Shaping a nanobody to fit a bacterial sensor protein

An isoleucine sits on a strand of our target, a sensor protein from Enterobacteriaceae, and the starting nanobody gathers aromatic rings around it. Helices and loops nearby complete the site. Every structure and binding outcome described here comes from computational prediction, and none is measured.

Target sequence: MAIGLSQIISTQLEVSRAEQLREMANKAELRALQSKINPHFLFNALNAISSSIRLNPDTARQLIFNLSRYLRYNIELKDDEQIDIKRELYQIKDYIAIEQARFGDKLTVIYDIDDDVSCVIPSLLIQPLVENAIVHGIQPCKGKGVVTIGINECGNRVRISVRDTGNGIDPAVVARVEADEMPGNKIGLLNVHHRVKLLYGEGLHIRNLTPGTEIAFYVPITLRRRR

Starting nanobody: QVQLVETGGGLVQAGGSLRLSCAASGNISGSLFIGWFRQAPGKQRELVAAIPPADELLYADSVKGRFTISRDNTKGSVYLQMNSLKPEDTAVYYCAAAIIDSTLFPNTYWGRGTQVTVSS

The two are predicted to dock like this:
Amino acid sequence: MAIGLSQIISTQLEVSRAEQLREMANKAELRALQSKINPHFLFNALNAISSSIRLNPDTARQLIFNLSRYLRYNIELKDDEQIDIKRELYQIKDYIAIEQARFGDKLTVIYDIDDDVSCVIPSLLIQPLVENAIVHGIQPCKGKGVVTIGINECGNRVRISVRDTGNGIDPAVVARVEADEMPGNKIGLLNVHHRVKLLYGEGLHIRNLTPGTEIAFYVPITLRRRR
Amino acid sequence: QVQLVETGGGLVQAGGSLRLSCAASGNISGSLFIGWFRQAPGKQRELVAAIPPADELLYADSVKGRFTISRDNTKGSVYLQMNSLKPEDTAVYYCAAAIIDSTLFPNTYWGRGTQVTVSS
């Protein structure tokens, strides 16, 4: 009789704790999903689509497809899932299609990709570098800008690089990366730097060009996939 | 389908001039960008000069005032006039075009490259 009452009380405490843990897990999952989608990009994408509807309806339809694929890719990816680099490149092309509709003639993206290079990387290592080049490199400039995405064999490694022709990167950001500062939630470059350093032993290589910025990192070369 | 072929490279003394030509097979009238990149030994490929879709020309700072890019739309050819050449201009020079396809994907087409060697 006393055992039955004790088990009822113990079960109610376990159910309450399980509900709290479930609610905390749901909130964490929602935050993780929200962090995968940049609200400013989504707002800008919808504005670009809306602007195209009257004068360029075929373009507006295609931008909806580009946005749909972009959202599906970012929502369905698991954190640190290893993917073929070509899959991230396809996603980046959907992102670029939308940004080019926004920026028009101001933005050109060049792909400098070695044909035979194959590697597997965690998702979302390249895209933050491309976003940085467009938003912080090109967007502030008055004139036209070029972003070059490089994937090139470099000895026994693959060099992944993003160059822009913008105004250069803030030296304070470069200093923080070189000092291995821990990332806040808001600085994408520091987050990528620490992820790359953890996985491959050295982080981002950042240099100012004249003009612009180059950000690069290295990954091990992967044998060609067997079929 | 676009193919690009560069010509006009070679050996030249410092202070000399060369004119590079890029011939395109296929339709480039809708391209967003056409221009020249170069790759020196041991370095990454870098932008030299470009003609974006609008009127403004782009030049790397290292070549401003010495290089001039131009286009002949009737032939679909792009030229790079290189004056006052320096040994650091030694590189393989590549023609590139960026074209948006019907899915709005940006595609990049590269030529095979032409060697430019500037002796001191």

Residues are numbered sequentially along each chain, without an antibody numbering scheme. That isoleucine is the target's Ile110, and the binder meets it with Phe33, Phe37, Thr108 and Trp110. The binder's CDR3 reaches the helices, its CDR2 lies by the target's Lys144, and its framework Arg45 forms a salt bridge with the target's Asp112. Every swap is in the binder, and each mutant is compared with the parent, meaning the best design so far.

Ala98→Asp is expected to weaken binding greatly. This CDR3 alanine just grazes the target's strand at Thr108, Val109 and Ile110, and with aspartate the binder finds no reliable placement. There is probably little room for a larger side chain, and burying a charge would add to the cost. The starting design remains the parent.

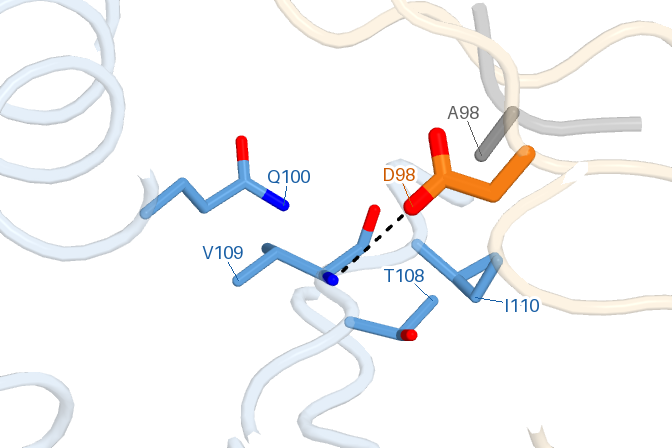
Ala98→Asp near the target's Thr108, Val109 and Ile110, with the old side chain in gray, the new one in orange and target residues in blue. These views use one predicted model apiece and draw its polar contacts as dashes; the text follows the consensus of the predictions, so the two can differ.

The predicted consequence of Ala54→Glu is preserved binding. In CDR2, alanine and glutamate both only brush the target's Asp105 and Lys144. An acid could pair with that lysine, but no salt bridge appears, and the swap is not kept.

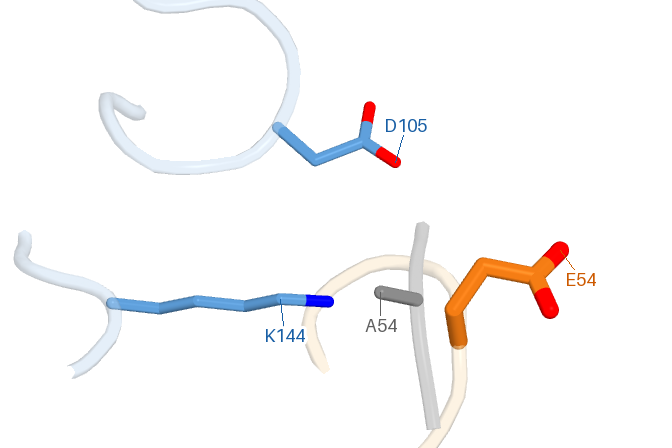
Ala54→Glu beside the target's Asp105 and Lys144.

Phe105→Tyr is likely an improvement. The CDR3 ring still rests against the target's helical Tyr90, Lys93 and Asp94, and its new hydroxyl allows a hydrogen bond to Asp94. The binder's Ile100 also settles against the target's Gln100. A ring with a hydrogen-bond donor seems to suit this partly charged surface, and the mutant becomes the parent.

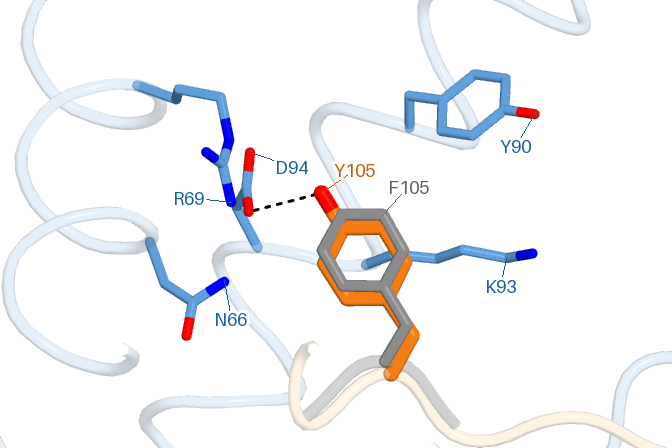
Phe105→Tyr among the target's Tyr90, Lys93 and Asp94.

For Phe33→Ile, the prediction comes down to a large setback. The CDR1 phenylalanine covers the target's Thr108, Ile110 and Val146, whereas isoleucine reaches only Thr108. Both are hydrophobic, so the difference probably lies in the reach and flat face of the ring. We keep phenylalanine.

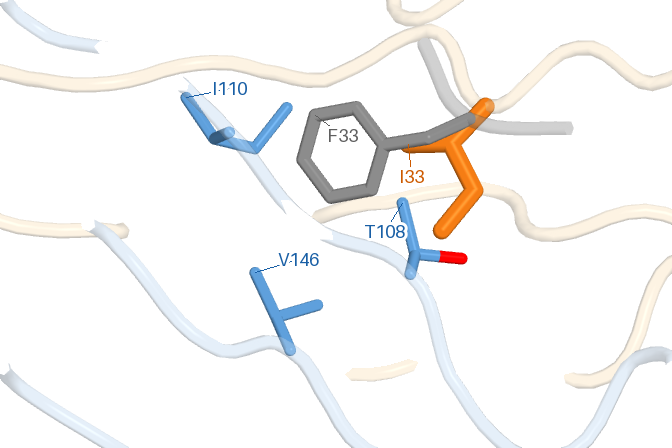
Phe33→Ile with the target's Thr108, Ile110 and Val146.

The binder carrying Phe33→Tyr + Ala54→Gly + Tyr59→Phe is predicted to fall far short of the parent. Tyr33 keeps the phenylalanine's contacts, while in CDR2 Gly54 only skims the target's Lys144 and position 59 stays marginal beside the target's Pro211. Backbone hydrogen bonds form to the target's Lys144 and Lys93, but CDR3 loses its packing on Gln100 and Leu63 and its bond to Asp94. A hydroxyl may be unwelcome on the hydrophobic patch under position 33, though we cannot single out one swap. All three are dropped.

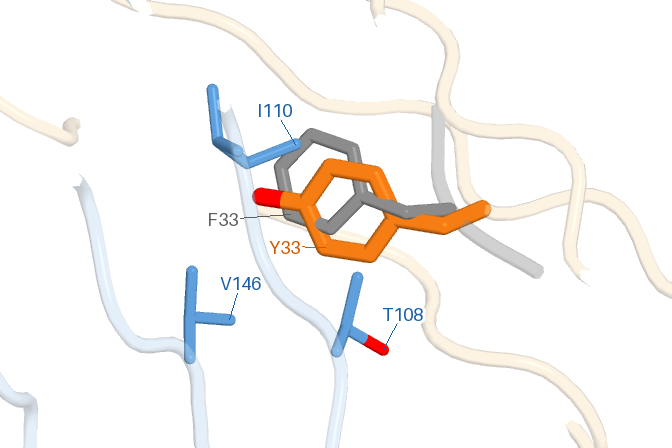
Phe33→Tyr over the target's Thr108, Ile110 and Val146.

Ala98→Leu is expected to weaken binding severely. Alanine's light touch on the target's strand again gives way to a complex with no dependable arrangement. Leucine is uncharged, so its likeness to the aspartate result points to size as the problem. Ala98 stays.

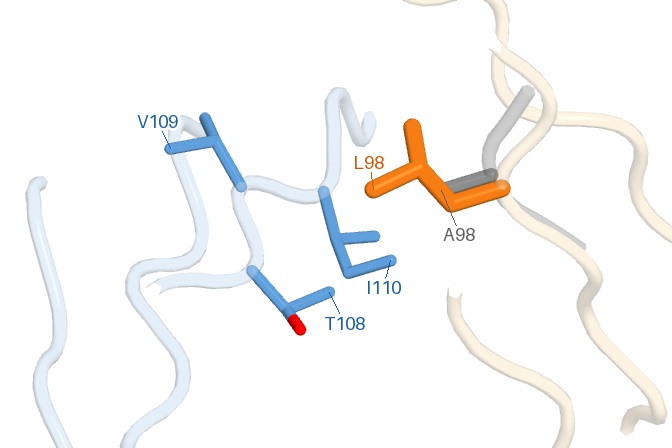
Ala98→Leu next to the target's Thr108, Val109 and Ile110.

With Ala54→Gly + Glu56→Asp + Leu104→Gly, the computed consequence is preserved binding. In CDR2, Gly54 hardly meets the target's Lys144, but Asp56 lies against it more closely than glutamate did, and the binder's Pro53 makes a backbone hydrogen bond to it. In CDR3, glycine gives up leucine's packing on the target's Gln62 and Leu63. The effects may cancel or may all be small, and the parent is unchanged.

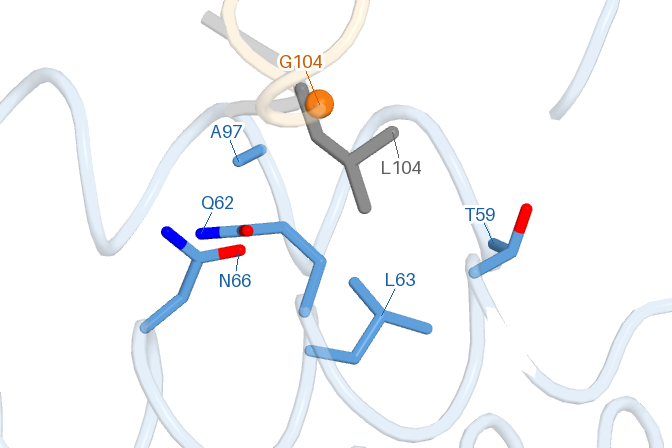
Leu104→Gly near the target's Gln62, Leu63 and Ala97.

Pro106→Phe is likely a gain for binding. The CDR3 proline contacts the target's Ile96 and Tyr111. Phenylalanine keeps Ile96, leaves Tyr111 and extends to Gln100, Thr108 and Val109, while the binder's Glu56 gains a salt bridge to the target's Lys144. The ring plausibly fills a space between helix and strand that proline is too small to occupy. This mutant is the new parent.

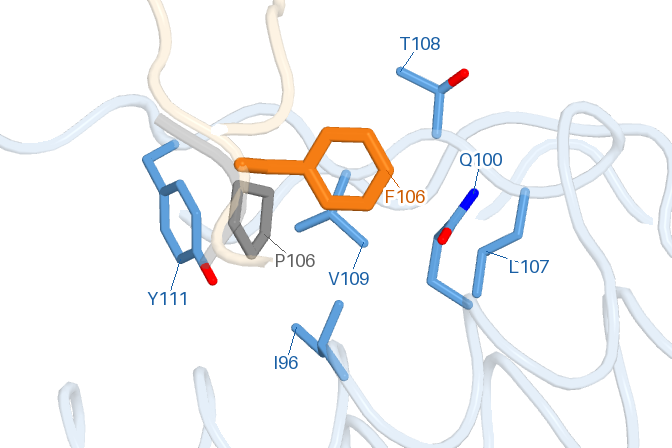
Pro106→Phe amid the target's Ile96, Gln100, Thr108, Val109 and Tyr111.

In summary, Thr103→Tyr is modelled as a neutral change. In the parent, this CDR3 threonine only grazes the target's Gln62 and Asn66. Tyrosine makes a backbone hydrogen bond to Asn66, a kind of bond that needs no ring. In CDR2, Pro52 comes against the target's Lys144 and the Glu56 salt bridge opens. Threonine is retained.

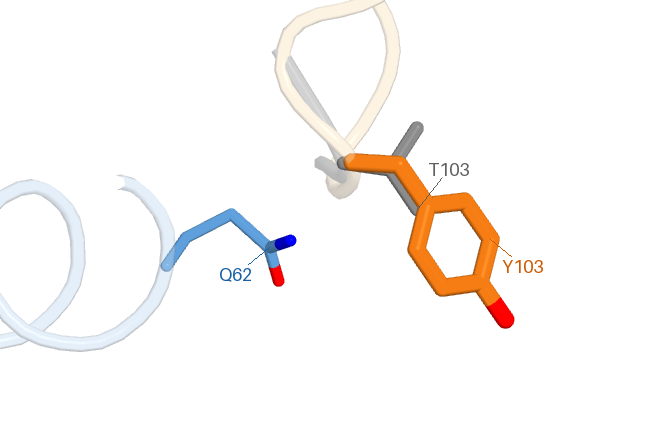
Thr103→Tyr beside the target's Gln62.

The binder carrying Leu104→Val is predicted to match the parent. Valine keeps leucine's contacts with the target's Gln62 and Leu63 and adds Ala97. A smaller hydrophobic side chain apparently serves equally well on these helices, and leucine stays.

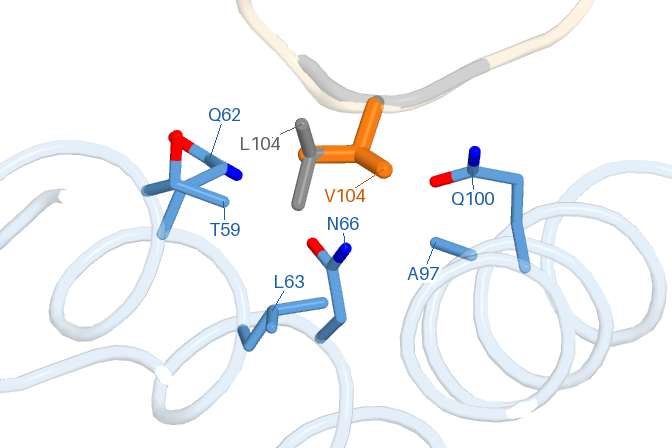
Leu104→Val with the target's Gln62, Leu63 and Ala97.

Leu104→Gly, now on its own, is expected to leave binding as is. Leucine's packing dwindles to faint contact with the target's Gln62 and Ala97, and the binder's Pro52 again meets Lys144. Since the whole side chain can go, that packing probably contributes little. The parent stands.

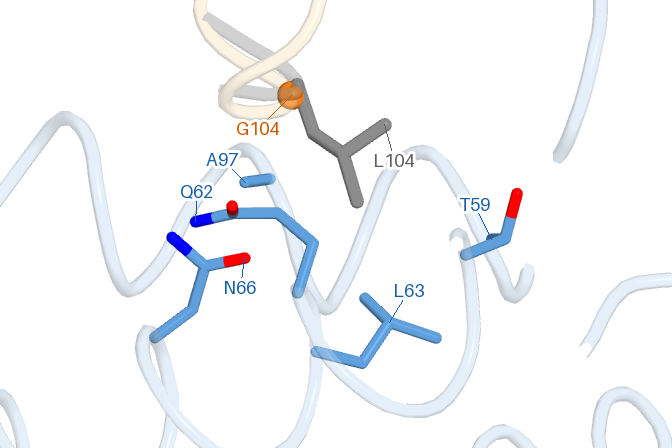
Leu104→Gly facing the target's Gln62, Leu63 and Ala97.

The predicted consequence of Ile100→Asp is much weaker binding. The CDR3 isoleucine leans on the target's Gln100, while aspartate holds no lasting contact. The binder's Tyr105 also loses the target's Tyr90, and its Phe106 loses Ile96. In CDR2, Pro52 packing replaces the Glu56 salt bridge at the target's Lys144. Isoleucine may brace CDR3 so that its rings sit properly, and we keep it.

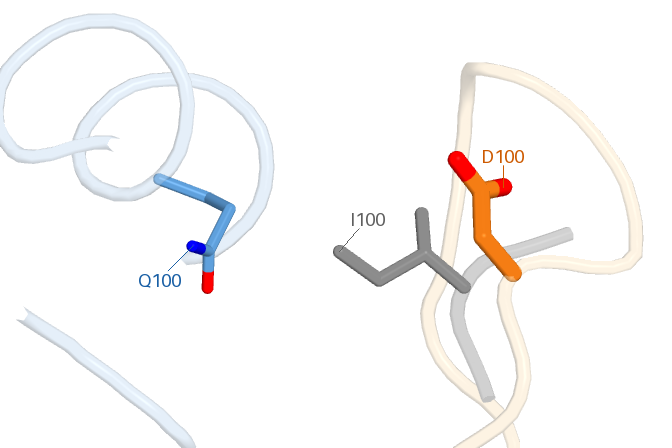
Ile100→Asp next to the target's Gln100.

Leu104→Lys is likely a major setback. Lysine leaves the target's Leu63 but keeps Gln62, gains Ala97 and both packs against and hydrogen-bonds to Thr59; the binder's Pro52 also meets Lys144. These contacts do not explain the loss. As valine and glycine are tolerated, the cost may come from partly burying a long, charged side chain. The swap is discarded.

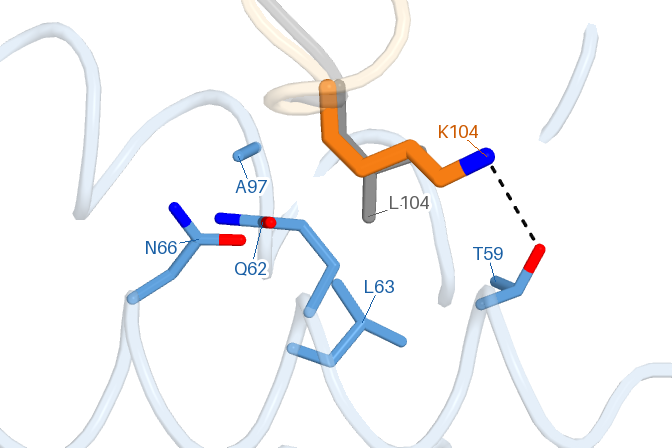
Leu104→Lys among the target's Thr59, Gln62, Leu63 and Ala97.

For Phe106→Tyr, the computed summary is a neutral change. Tyrosine keeps all the ring's contacts, adds the target's Tyr111, and hydrogen-bonds to Gln100 and the backbone of Leu107. The binder's Leu104 gains the target's Thr59, and Pro52 packing again replaces the Glu56 salt bridge. The new hydrogen bonds may only repay the cost of taking a hydroxyl out of water. Phenylalanine remains.

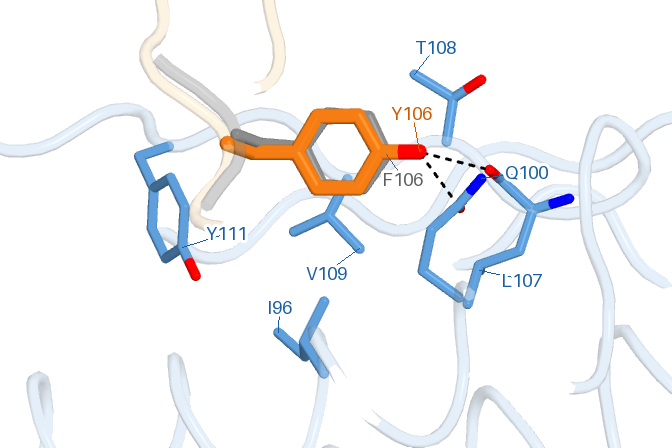
Phe106→Tyr with the target's Ile96, Gln100, Leu107 and Tyr111.

The binder carrying Thr108→Val is predicted to perform far below the parent. The binder's CDR3 threonine sits against the target's Ile110 and Tyr111 and hydrogen-bonds to the Tyr111 backbone. With valine, no trustworthy complex emerges. Valine has nearly the same shape but a methyl in place of the hydroxyl, which suggests that the hydrogen bond is an anchor. Threonine is kept.

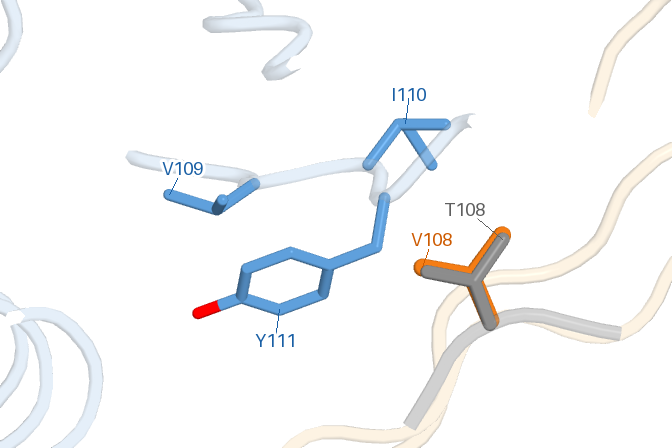
Thr108→Val, laid onto the parent's pose, by the target's Val109, Ile110 and Tyr111.

Ala54→Thr is expected to weaken binding. Alanine now just brushes the target's Asp105, whereas threonine presses on Lys144. The binder's Pro52 joins it there, and the Glu56 salt bridge is lost. That bridge also disappears in neutral mutants, so it is an incomplete explanation. A side chain that branches close to the backbone may disturb CDR2 where glutamate does not. Alanine stays.

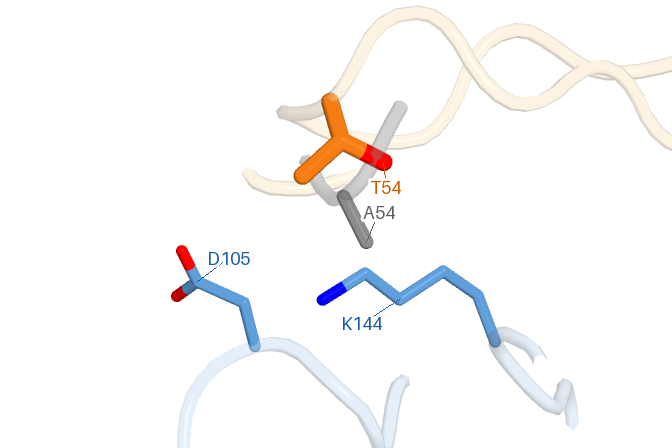
Ala54→Thr beside the target's Asp105 and Lys144.

The modelled consequence of Leu32→Arg + Pro52→Leu + Tyr105→His is strengthened binding. In CDR1, Leu32 has no stable contact, but arginine forms a salt bridge with the target's Asp105 and hydrogen bonds to the backbone of Gly104 and Leu107, while its own backbone bonds to the target's Thr108. Leu52 lies against the target's Lys144 and Val146, where the parent's proline has no consistent contact. His105 no longer packs against the target's Asp94 but keeps the hydrogen bond to it, along with the contacts to Tyr90 and Lys93.

In CDR2, Glu56 trades its salt bridge for a hydrogen bond to the backbone of the target's Lys144, Pro53 also bonds to that lysine, and Leu58 reaches the target's Thr165. The new contacts at positions 32 and 52 are plausible sources of the gain, but no swap is isolated. All three are carried forward.

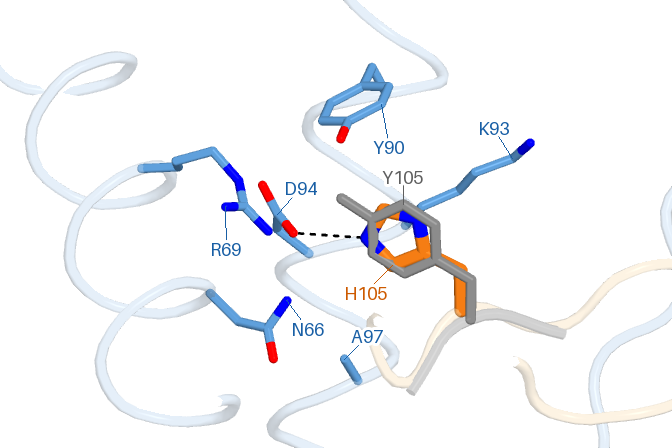
Tyr105→His among the target's Tyr90, Lys93 and Asp94.

This mutant is the best design overall, differing from the start by Leu32→Arg + Pro52→Leu + Phe105→His + Pro106→Phe. It is predicted to bind far better than the starting nanobody, and its interface is modelled with confidence.

Final nanobody: QVQLVETGGGLVQAGGSLRLSCAASGNISGSRFIGWFRQAPGKQRELVAAILPADELLYADSVKGRFTISRDNTKGSVYLQMNSLKPEDTAVYYCAAAIIDSTLHFNTYWGRGTQVTVSS

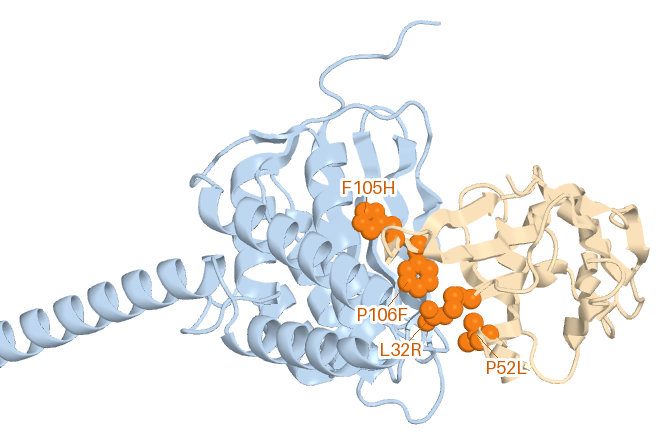
The whole final complex, with the target in pale blue, the binder in pale orange and the side chains that differ from the start as orange spheres.

What does this target want? Along its Ile110 strand, the predictions favor phenylalanine at binder position 33, a small alanine at 98, and threonine at 108 to hydrogen-bond to the target's backbone. Framework residues Phe37, Arg45 and Trp110 keep their contacts there, though their importance is untested. Toward the helices, the predictions favor hydrophobic Ile100, an aromatic ring at 106, and a ring at 105 that can hydrogen-bond to the target's Asp94. Arg32 by the target's Asp105 and Leu52 by its Lys144 and Val146 are favored as part of a set with His105.

Binder position 103 accepts threonine or tyrosine, and 104 accepts leucine, valine or glycine. The predictions argue against enlarging 98, placing aspartate at 100 or lysine at 104, removing the ring at 33 or the hydroxyl at 108, and putting threonine at 54.